Student: The target is a bacterial superoxide dismutase, with this sequence: MSYQAQDFGHLLGMQGFSENLLNNHFTLYHEHVERRNQTAAKLKVLAARGQEDTPEYASLKRCFGSQSSDMRLHELYFENLGGQNERSSASCLIEKLTDNFGSYQAWKEDFKITASISGVGWAILCQDHNNGKLNNLWLDEHHAGIPADYKPLLVLDVWEHSYMMDYGFKRPEYLETFFKNIDWDVVDRRLIV

The starting minibinder has this sequence: SILLKQMRVIAYKLLKEGGSLEELQRKFDRYARYYHLDGADYEELNKEFQKIIKEVQAQLAAE

Folding the sequences together gives this model.
């Protein structure tokens, strides 16, 4: 049940993200994949030894979910970067944003507010599978993952490792750089129509 | 370790802007929880982090 890290090296050279920042962030992502795989392997060994009813097994189970979520959130974040396309190419998404928020600009302002919440975590544009509606979601550092029935459409990492090397404490400047680099085709393809 | 590399950058920027060692320790502890570091692993990395703080303080004093 080993998961293989994806290669996001094509993002090197992206304007507003130094190669040093990106390479350090890729290394962190690889560490999340490795830890998730190590936890999965340890759980399998303990289960094979009949040791499921132990504090060690319980501790690893507590970690596995967050490790898997952090691995996948990084993948989604990198996947929705590196775009050279105009947002107008994502016409279905723009219509949905307009319907749900009143306009693209109203959505963008709400997303920036969400991403500016004190602390560290993730800002995520999600689609509720039950009604098709869009929401901006904050996932705090202590999160248990994205709510059931929500699909992530646009993922922004707001942990300090995502921007500190280039922007220091100037999160608003990081946010502007993020918006300039969104791959809107990726985001549109994630949309459930 | 990528954690210590990241903490060196954070320490330099925070201390240069007049931030406190207490705030810096809280940032390290936040990442330690994020990585699920405990016991001996936490103690080992925290010892290295204290060395990094001293190195950064010396660097800033020389600037």
């Amino acid at each position: 049940m080993s998961y293989q890290a994806q290669d996001f090296g094509h993002l090197l050279g992206m304007q507003g993200f130094s190669e040093n920042l990106l390479n350090n962030h890729f290394t962190l992502y690889h560490e999340h994949v490795e830890r998730r795989n190590q936890t999965a392997a340890k759980l399998k060994v303990l289960a094979a030894r009949g040791q499921e009813d132990t504090p060690e097994y319980a501790s690893l189970k507590r970690c596995f979910g967050s490790q898997s979520s952090d691995m996948r959130l990084h993948e989604l974040y990198f996947e929705n970067l590196g775009g050279q396309n105009e947002r107008s190419s994502a016409s279905c998404l723009i219509e949905k944003l307009t319907d749900n928020f009143g306009s693209y600009q109203a959505w963008k302002e709400d997303f920036k507010i969400t991403a500016s919440i004190s602390g560290v975590g993730w800002a995520i544009l999600c689609q509720d599978h039950n009604n098709g509606k869009l929401n901006n979601l904050w996932l705090d550092e202590h999160h248990a993952g994205i709510p059931a029935d929500y699909k992530p459409l646009l993922v922004l990492d707001v942990w300090e490792h995502s921007y500190m090397m280039d922007y220091g404490f100037k999160r608003p400047e990081y946010l502007e750089t993020f918006f300039k680099n969104i791959d809107w085709d990726v985001v549109d393809r994630r949309l459930i129509v | 370790s990528i954690l210590l590399k990241q903490m060196r950058v954070i320490a330099y920027k925070l201390l240069k802007e007049g931030g406190s060692l207490e705030e810096l320790q809280r940032k390290f502890d936040r990442y330690a929880r994020y990585y699920h570091l405990d016991g001996a692993d936490y103690e080992e990395l925290n010892k290295e982090f204290q060395k990094i703080i001293k190195e950064v303080q010396a660097q800033l004093a020389a600037e």

Tutor: Everything said here about structures, rankings and binding comes from computed predictions rather than measurements.

Student: The first round changes the binder's H to V at position 36. How does it fare?

Tutor: It ranks lower than the start, which remains the running best. Neither design can be placed reliably on the target, so there are no contacts to explain this loop replacement.

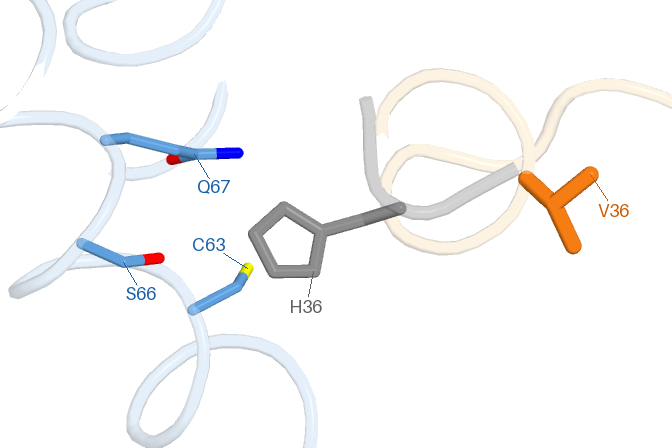
H to V at position 36 near target C63, S66 and Q67, with the old side chain gray, the new one orange and target residues blue. Dashes in these pictures mark polar contacts in a single prediction; a bond that most other predictions lack is treated as absent in the text.

Student: What about Y to E at position 34, in the binder's second helix?

Tutor: That also ranks lower and is dropped. The binding arrangement is still uncertain, so the cost of trading an aromatic ring for a negative charge cannot be traced to any contact.

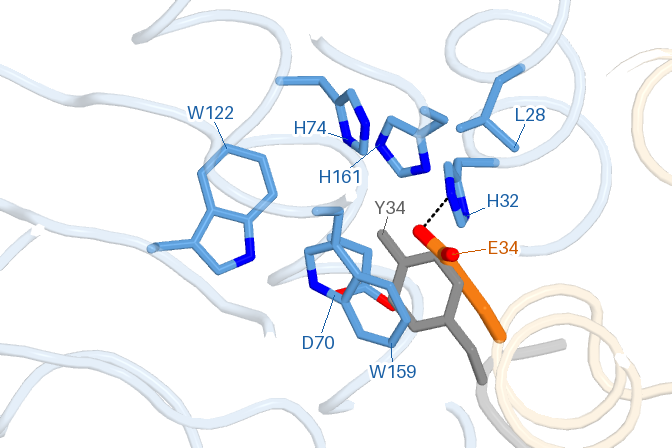
Y to E at position 34, with target H32, D70, W159 and H161.

Student: And Y to M at position 35?

Tutor: This design ranks higher and becomes the running best. The binder now has a well-defined placement, with M35, on its second helix, lying against the target's helical residues L28, E31, H32 and R35. A flexible, nonpolar methionine may fit this surface more easily than a rigid tyrosine ring.

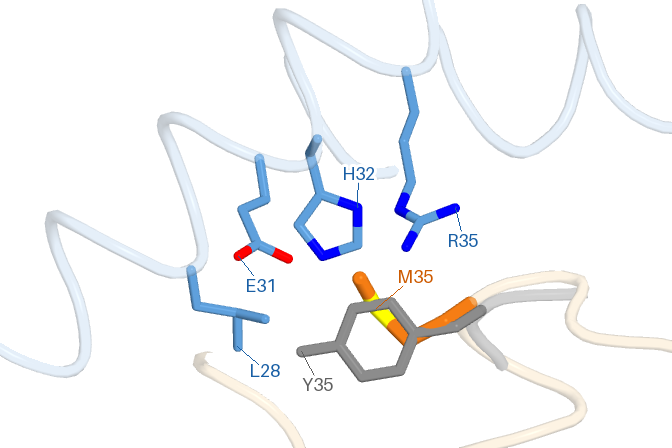
Y to M at position 35, with target L28, E31, H32 and R35.

Student: With M35 carried forward, what does R to N at position 30 do?

Tutor: It ranks lower, so arginine stays. From the second helix, the binder's R30 reaches target V120, E141 and W159, forming a salt bridge with E141. With asparagine the placement becomes uncertain again, perhaps because a short polar side chain cannot cover these target loops.

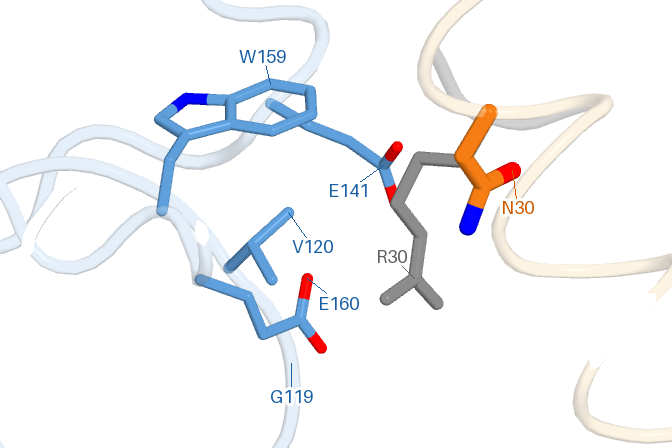
R to N at position 30, with target V120, E141, W159 and E160.

Student: How does Y to D at position 34 compare?

Tutor: Far lower than the running best. The binder's Y34 hydrogen-bonds to target H32 and rests against H32, D70 and W159, whereas the aspartate variant has no dependable placement. Both acidic replacements here probably suffer from removing the ring and bringing negative charge near the target's D70.

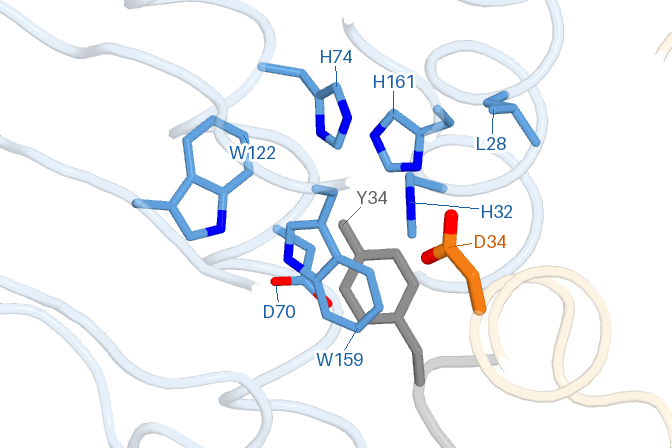
Y to D at position 34, with target H32, D70, W159 and H161.

Student: What happens with K to F at position 13, in the first helix?

Tutor: The design ranks far higher and is the new running best. The binder's K13 touched only target M164, while F13 also covers G168 and F169 in the adjoining loop. This nonpolar patch plausibly suits an aromatic ring better than a charged lysine. The target's E160 also gains a contact with binder I10, a salt bridge with R30 and a hydrogen bond with Y31, suggesting that the whole binder sits more snugly.

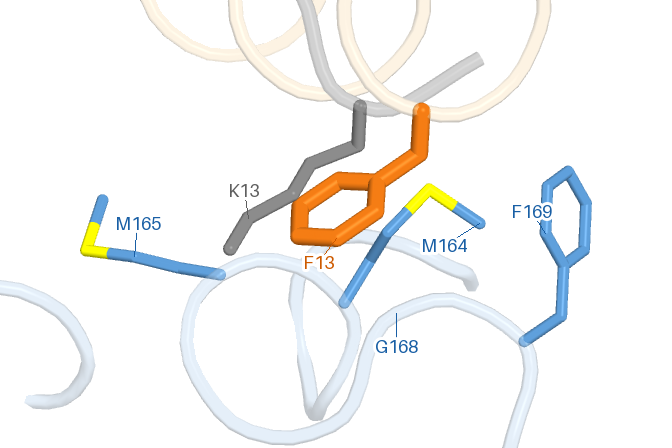
K to F at position 13, with target M164, M165, G168 and F169.

Student: So the running best has F13 and M35. What about Y to W at position 31?

Tutor: It ranks far lower. The binder's Y31, on the second helix, lies against target W159 and H161 and hydrogen-bonds to E160 and H161, including the latter's backbone. Tryptophan keeps the packing and reaches target L28, but those hydrogen bonds vanish, and binder Y34 loses touch with H161. Extra bulk seems a poor substitute for tyrosine's polar contacts.

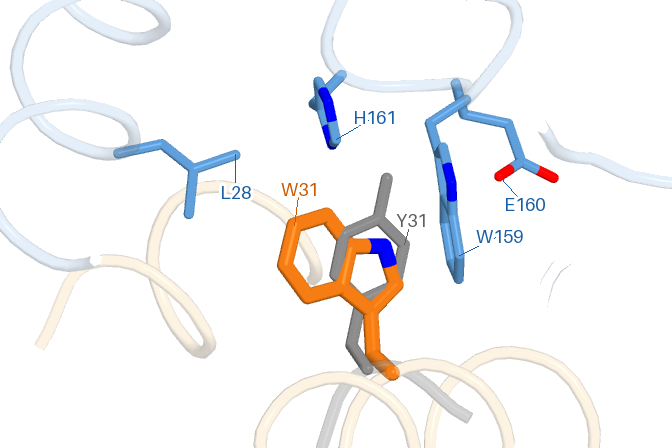
Y to W at position 31, with target L28, W159, E160 and H161.

Student: And V to D at position 9?

Tutor: This one ranks far lower too. The binder's V9, on the first helix, nestles against target M164 and M165, which aspartate only grazes. Binder Y31 also loses its hydrogen bond to target E160, and binder R33 its contact with H142. Methionines likely offer a carboxylate little in return for the water it must shed.

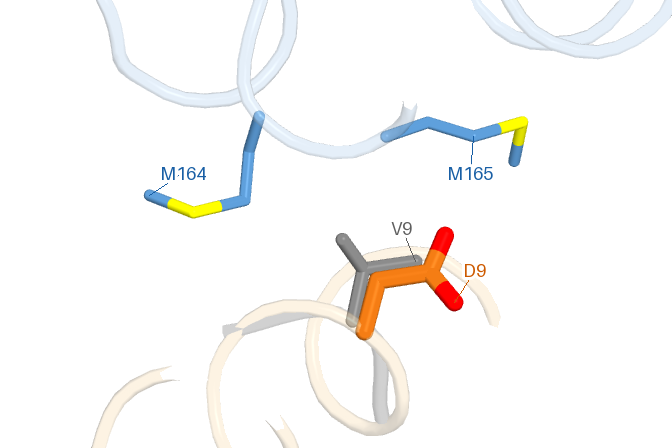
V to D at position 9, with target M164 and M165.

Student: Where does R to L at position 30 land?

Tutor: About level, and the running best keeps arginine. Leucine still meets target E141 and W159 but gives up V120 and the salt bridges to E141 and E160. Elsewhere, binder K27 gains contact with E160 and Y31 hydrogen-bonds to its backbone, while binder L14 leaves target F169. The salt bridges appear dispensable when enough other contacts hold.

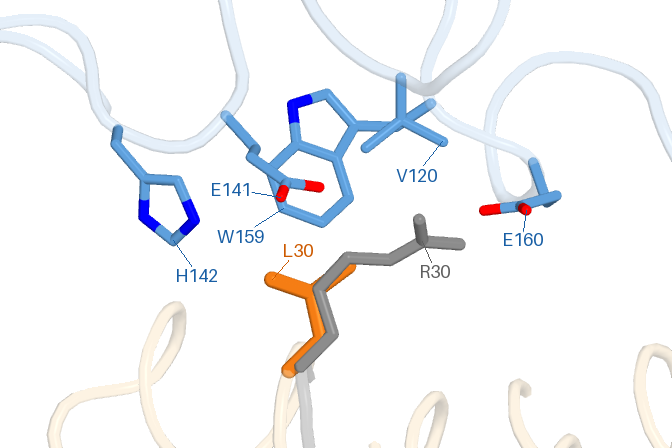
R to L at position 30, with target V120, E141, W159 and E160.

Student: What comes of H to T at position 36?

Tutor: The ranking is essentially unchanged, so histidine is retained. In the binder's loop, H36 touches target C63 and Q67 and hydrogen-bonds to S66. Threonine stays against C63 and hydrogen-bonds to Q67 instead, apparently an even trade. Valine's side chain cannot form such a bond, which might explain its earlier result, though that was in the starting design.

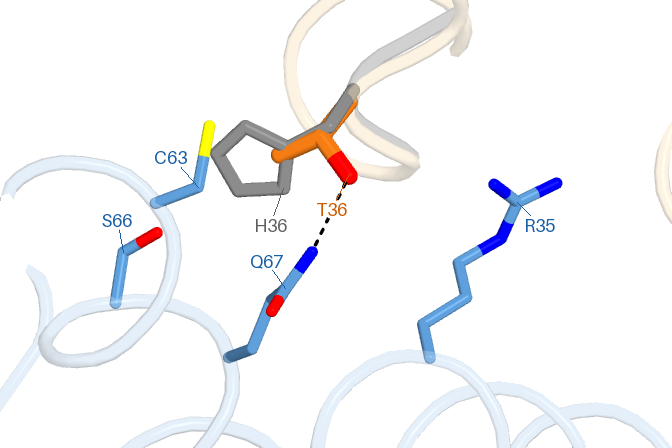
H to T at position 36, with target C63, S66 and Q67.

Student: How about Y to E at position 31?

Tutor: That ranks lower. Glutamate keeps contact with target W159 and a hydrogen bond to H161, but no longer packs against H161 or bonds to its backbone or to E160. Binder I10 also loses E160, although Y34 gains target H74. Charge repulsion from E160 may contribute, and together with the tryptophan result this suggests the site favors tyrosine's combination of ring and hydroxyl.

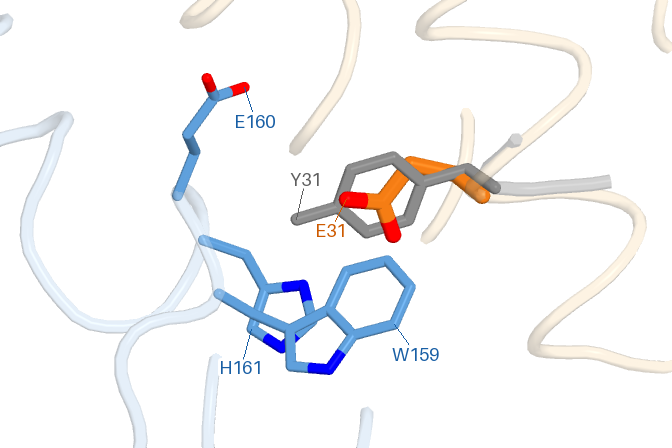
Y to E at position 31, with target W159, E160 and H161.

Student: What does I to Y at position 10 do?

Tutor: It puts the design far lower. The binder's I10, on the first helix, sits against target E160 and M164. Tyrosine keeps M164 but exchanges E160 for F169, and binder R30 loses target V120, W159 and its salt bridge with E160. The larger side chain may be nudging the neighboring helix out of position.

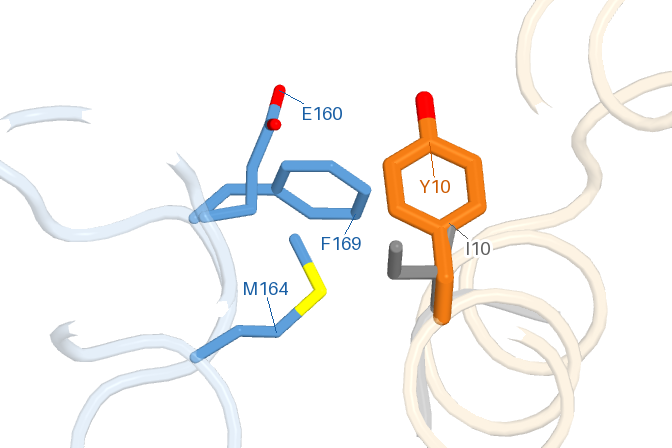
I to Y at position 10, with target E160, M164 and F169.

Student: And R to H at position 30?

Tutor: Histidine ranks far lower. It touches only target E141, without arginine's salt bridges or its contacts with V120 and W159. Binder K27 gains target E160 and L14 loses F169, but both shifts also occur with leucine, so the missing W159 contact is a likelier cause.

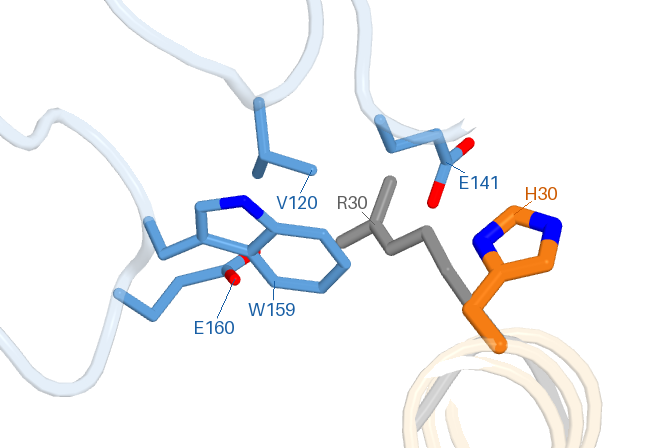
R to H at position 30, with target V120, E141, W159 and E160.

Student: What about R to W at position 30?

Tutor: Again the design ranks far lower. Despite its size, tryptophan retains only target E141 among arginine's partners and forms no salt bridge. Arginine and leucine both reach the target's W159 and both have aliphatic carbon chains, which may fit here better than rigid rings or a short, polar asparagine.

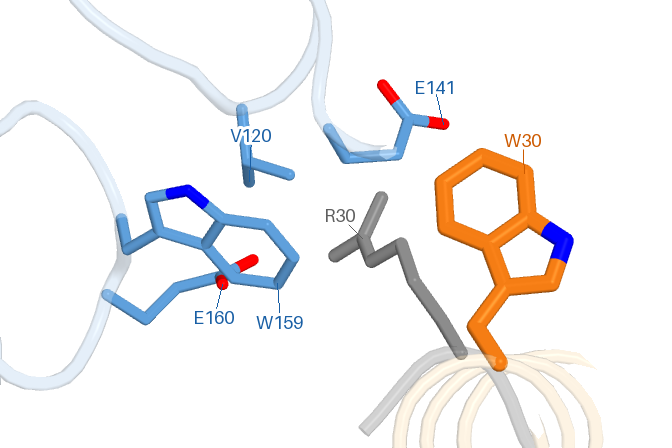
R to W at position 30, with target V120, E141, W159 and E160.

Student: How does I to T at position 2 fare?

Tutor: It ranks lower. Near the beginning of the first helix, the binder's I2 spans target N24, T27, L28 and E31. Threonine keeps L28 and hydrogen-bonds to the target's E31, but loses the remaining packing, and binder M35 parts from that same glutamate. The new bond apparently does not repay the lost nonpolar coverage.

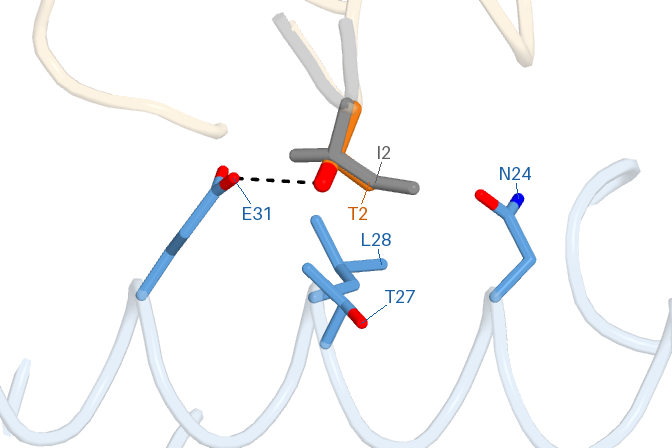
I to T at position 2, with target N24, T27, L28 and E31.

Student: And F to I at position 13?

Tutor: Isoleucine ranks lower, so F13 stays. Both side chains touch target M164, G168 and F169, and the visible differences lie elsewhere: binder V9 loses M164, I10 loses E160, and Y31 loses its hydrogen bond to E160. The broad ring may help seat the binder in a way that nonpolar character alone does not.

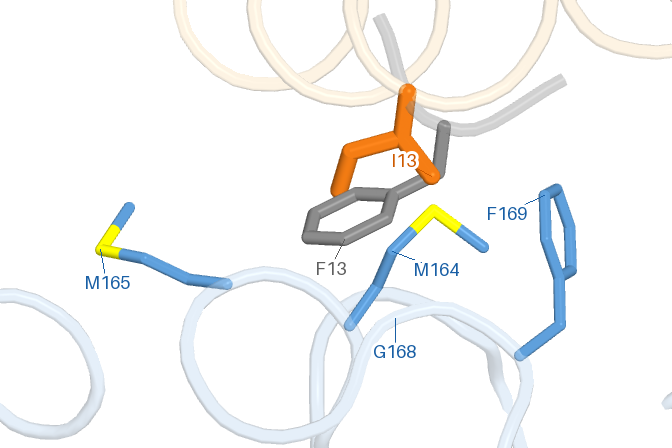
F to I at position 13, with target M164, M165, G168 and F169.

Student: What is the result of I to F at position 10?

Tutor: A far lower ranking. Phenylalanine keeps isoleucine's contacts with target E160 and M164 and adds F169. However, binder R30 loses target V120 and its salt bridge to E160, and Y31 no longer hydrogen-bonds to E160. As with tyrosine, a ring here seems to gain a local contact by disturbing the second helix.

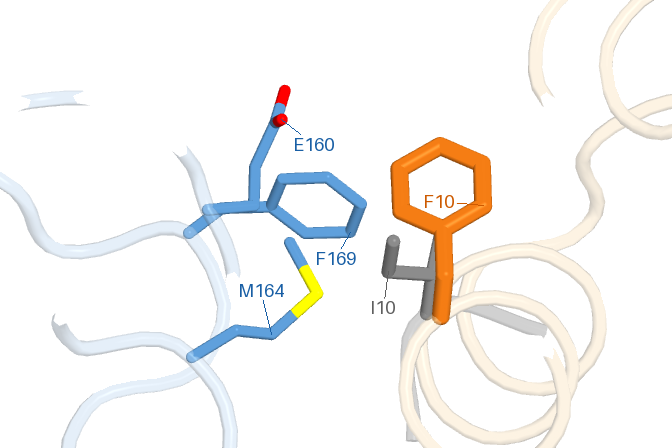
I to F at position 10, with target E160, M164 and F169.

Student: What about Q to I at position 6?

Tutor: It ranks higher and becomes the running best. The binder's Q6, on the first helix, touched only target H161, while isoleucine lies against both H161 and L28. Binder Y31 also gains a hydrogen bond to the backbone of target E160. A branched nonpolar side chain probably matches the leucine better than glutamine's amide does.

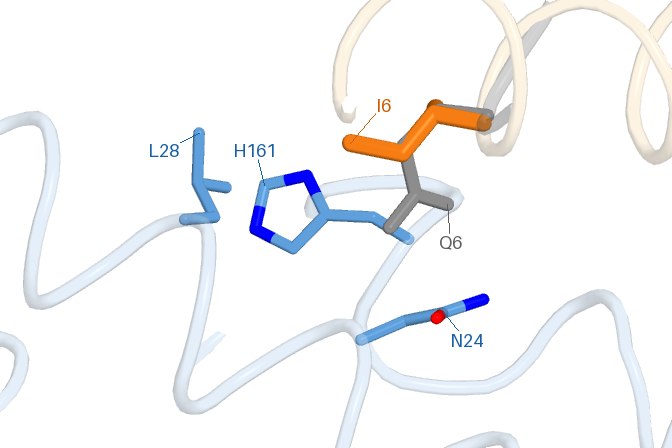
Q to I at position 6, with target N24, L28 and H161.

Student: Which design is best overall?

Tutor: The one combining Y to M at position 35, K to F at position 13 and Q to I at position 6. It ranks far higher than the start, and its interface is predicted with confidence.

Its sequence is: SILLKIMRVIAYFLLKEGGSLEELQRKFDRYARYMHLDGADYEELNKEFQKIIKEVQAQLAAE

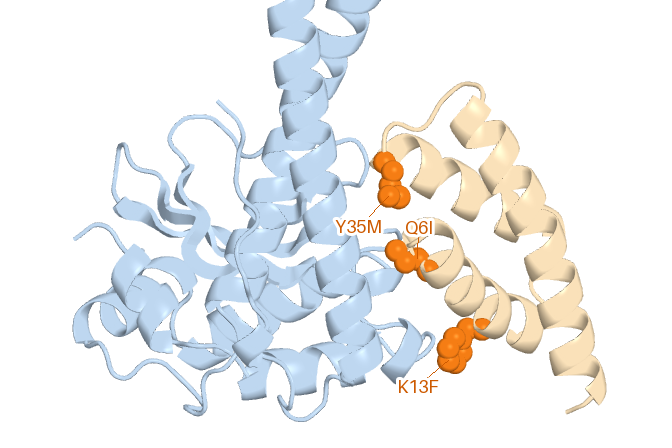
The final complex, with the target pale blue, the binder pale orange and side chains that differ from the start as orange spheres.

Student: What does this target want from a binder?

Tutor: On the binder's first helix, the predictions favor a nonpolar face. Isoleucines at positions 2 and 6 cover the area around target L28, while V9, I10 and F13 gather around target M164, with F13 extending to F169. Shape matters, since an aromatic ring is preferred at position 13 but both rings tried at position 10 rank far lower.

On the second helix, they favor tyrosines that both pack and hydrogen-bond: position 31 at target W159, E160 and H161, and position 34 around target H32. Position 30 accepts arginine or leucine, both reaching target W159. Methionine suits position 35, where in the final design it touches target L28 and makes a backbone hydrogen bond with target R35. In the binder's loop, histidine and threonine serve about equally at position 36.

The predictions argue against acidic residues at binder positions 9, 31 and 34, threonine at 2, tryptophan at 31, valine at 36, and asparagine or aromatic rings at 30. Above all, they favor side chains that fit their own patch while preserving their neighbors' contacts along the target's W159, E160 and H161.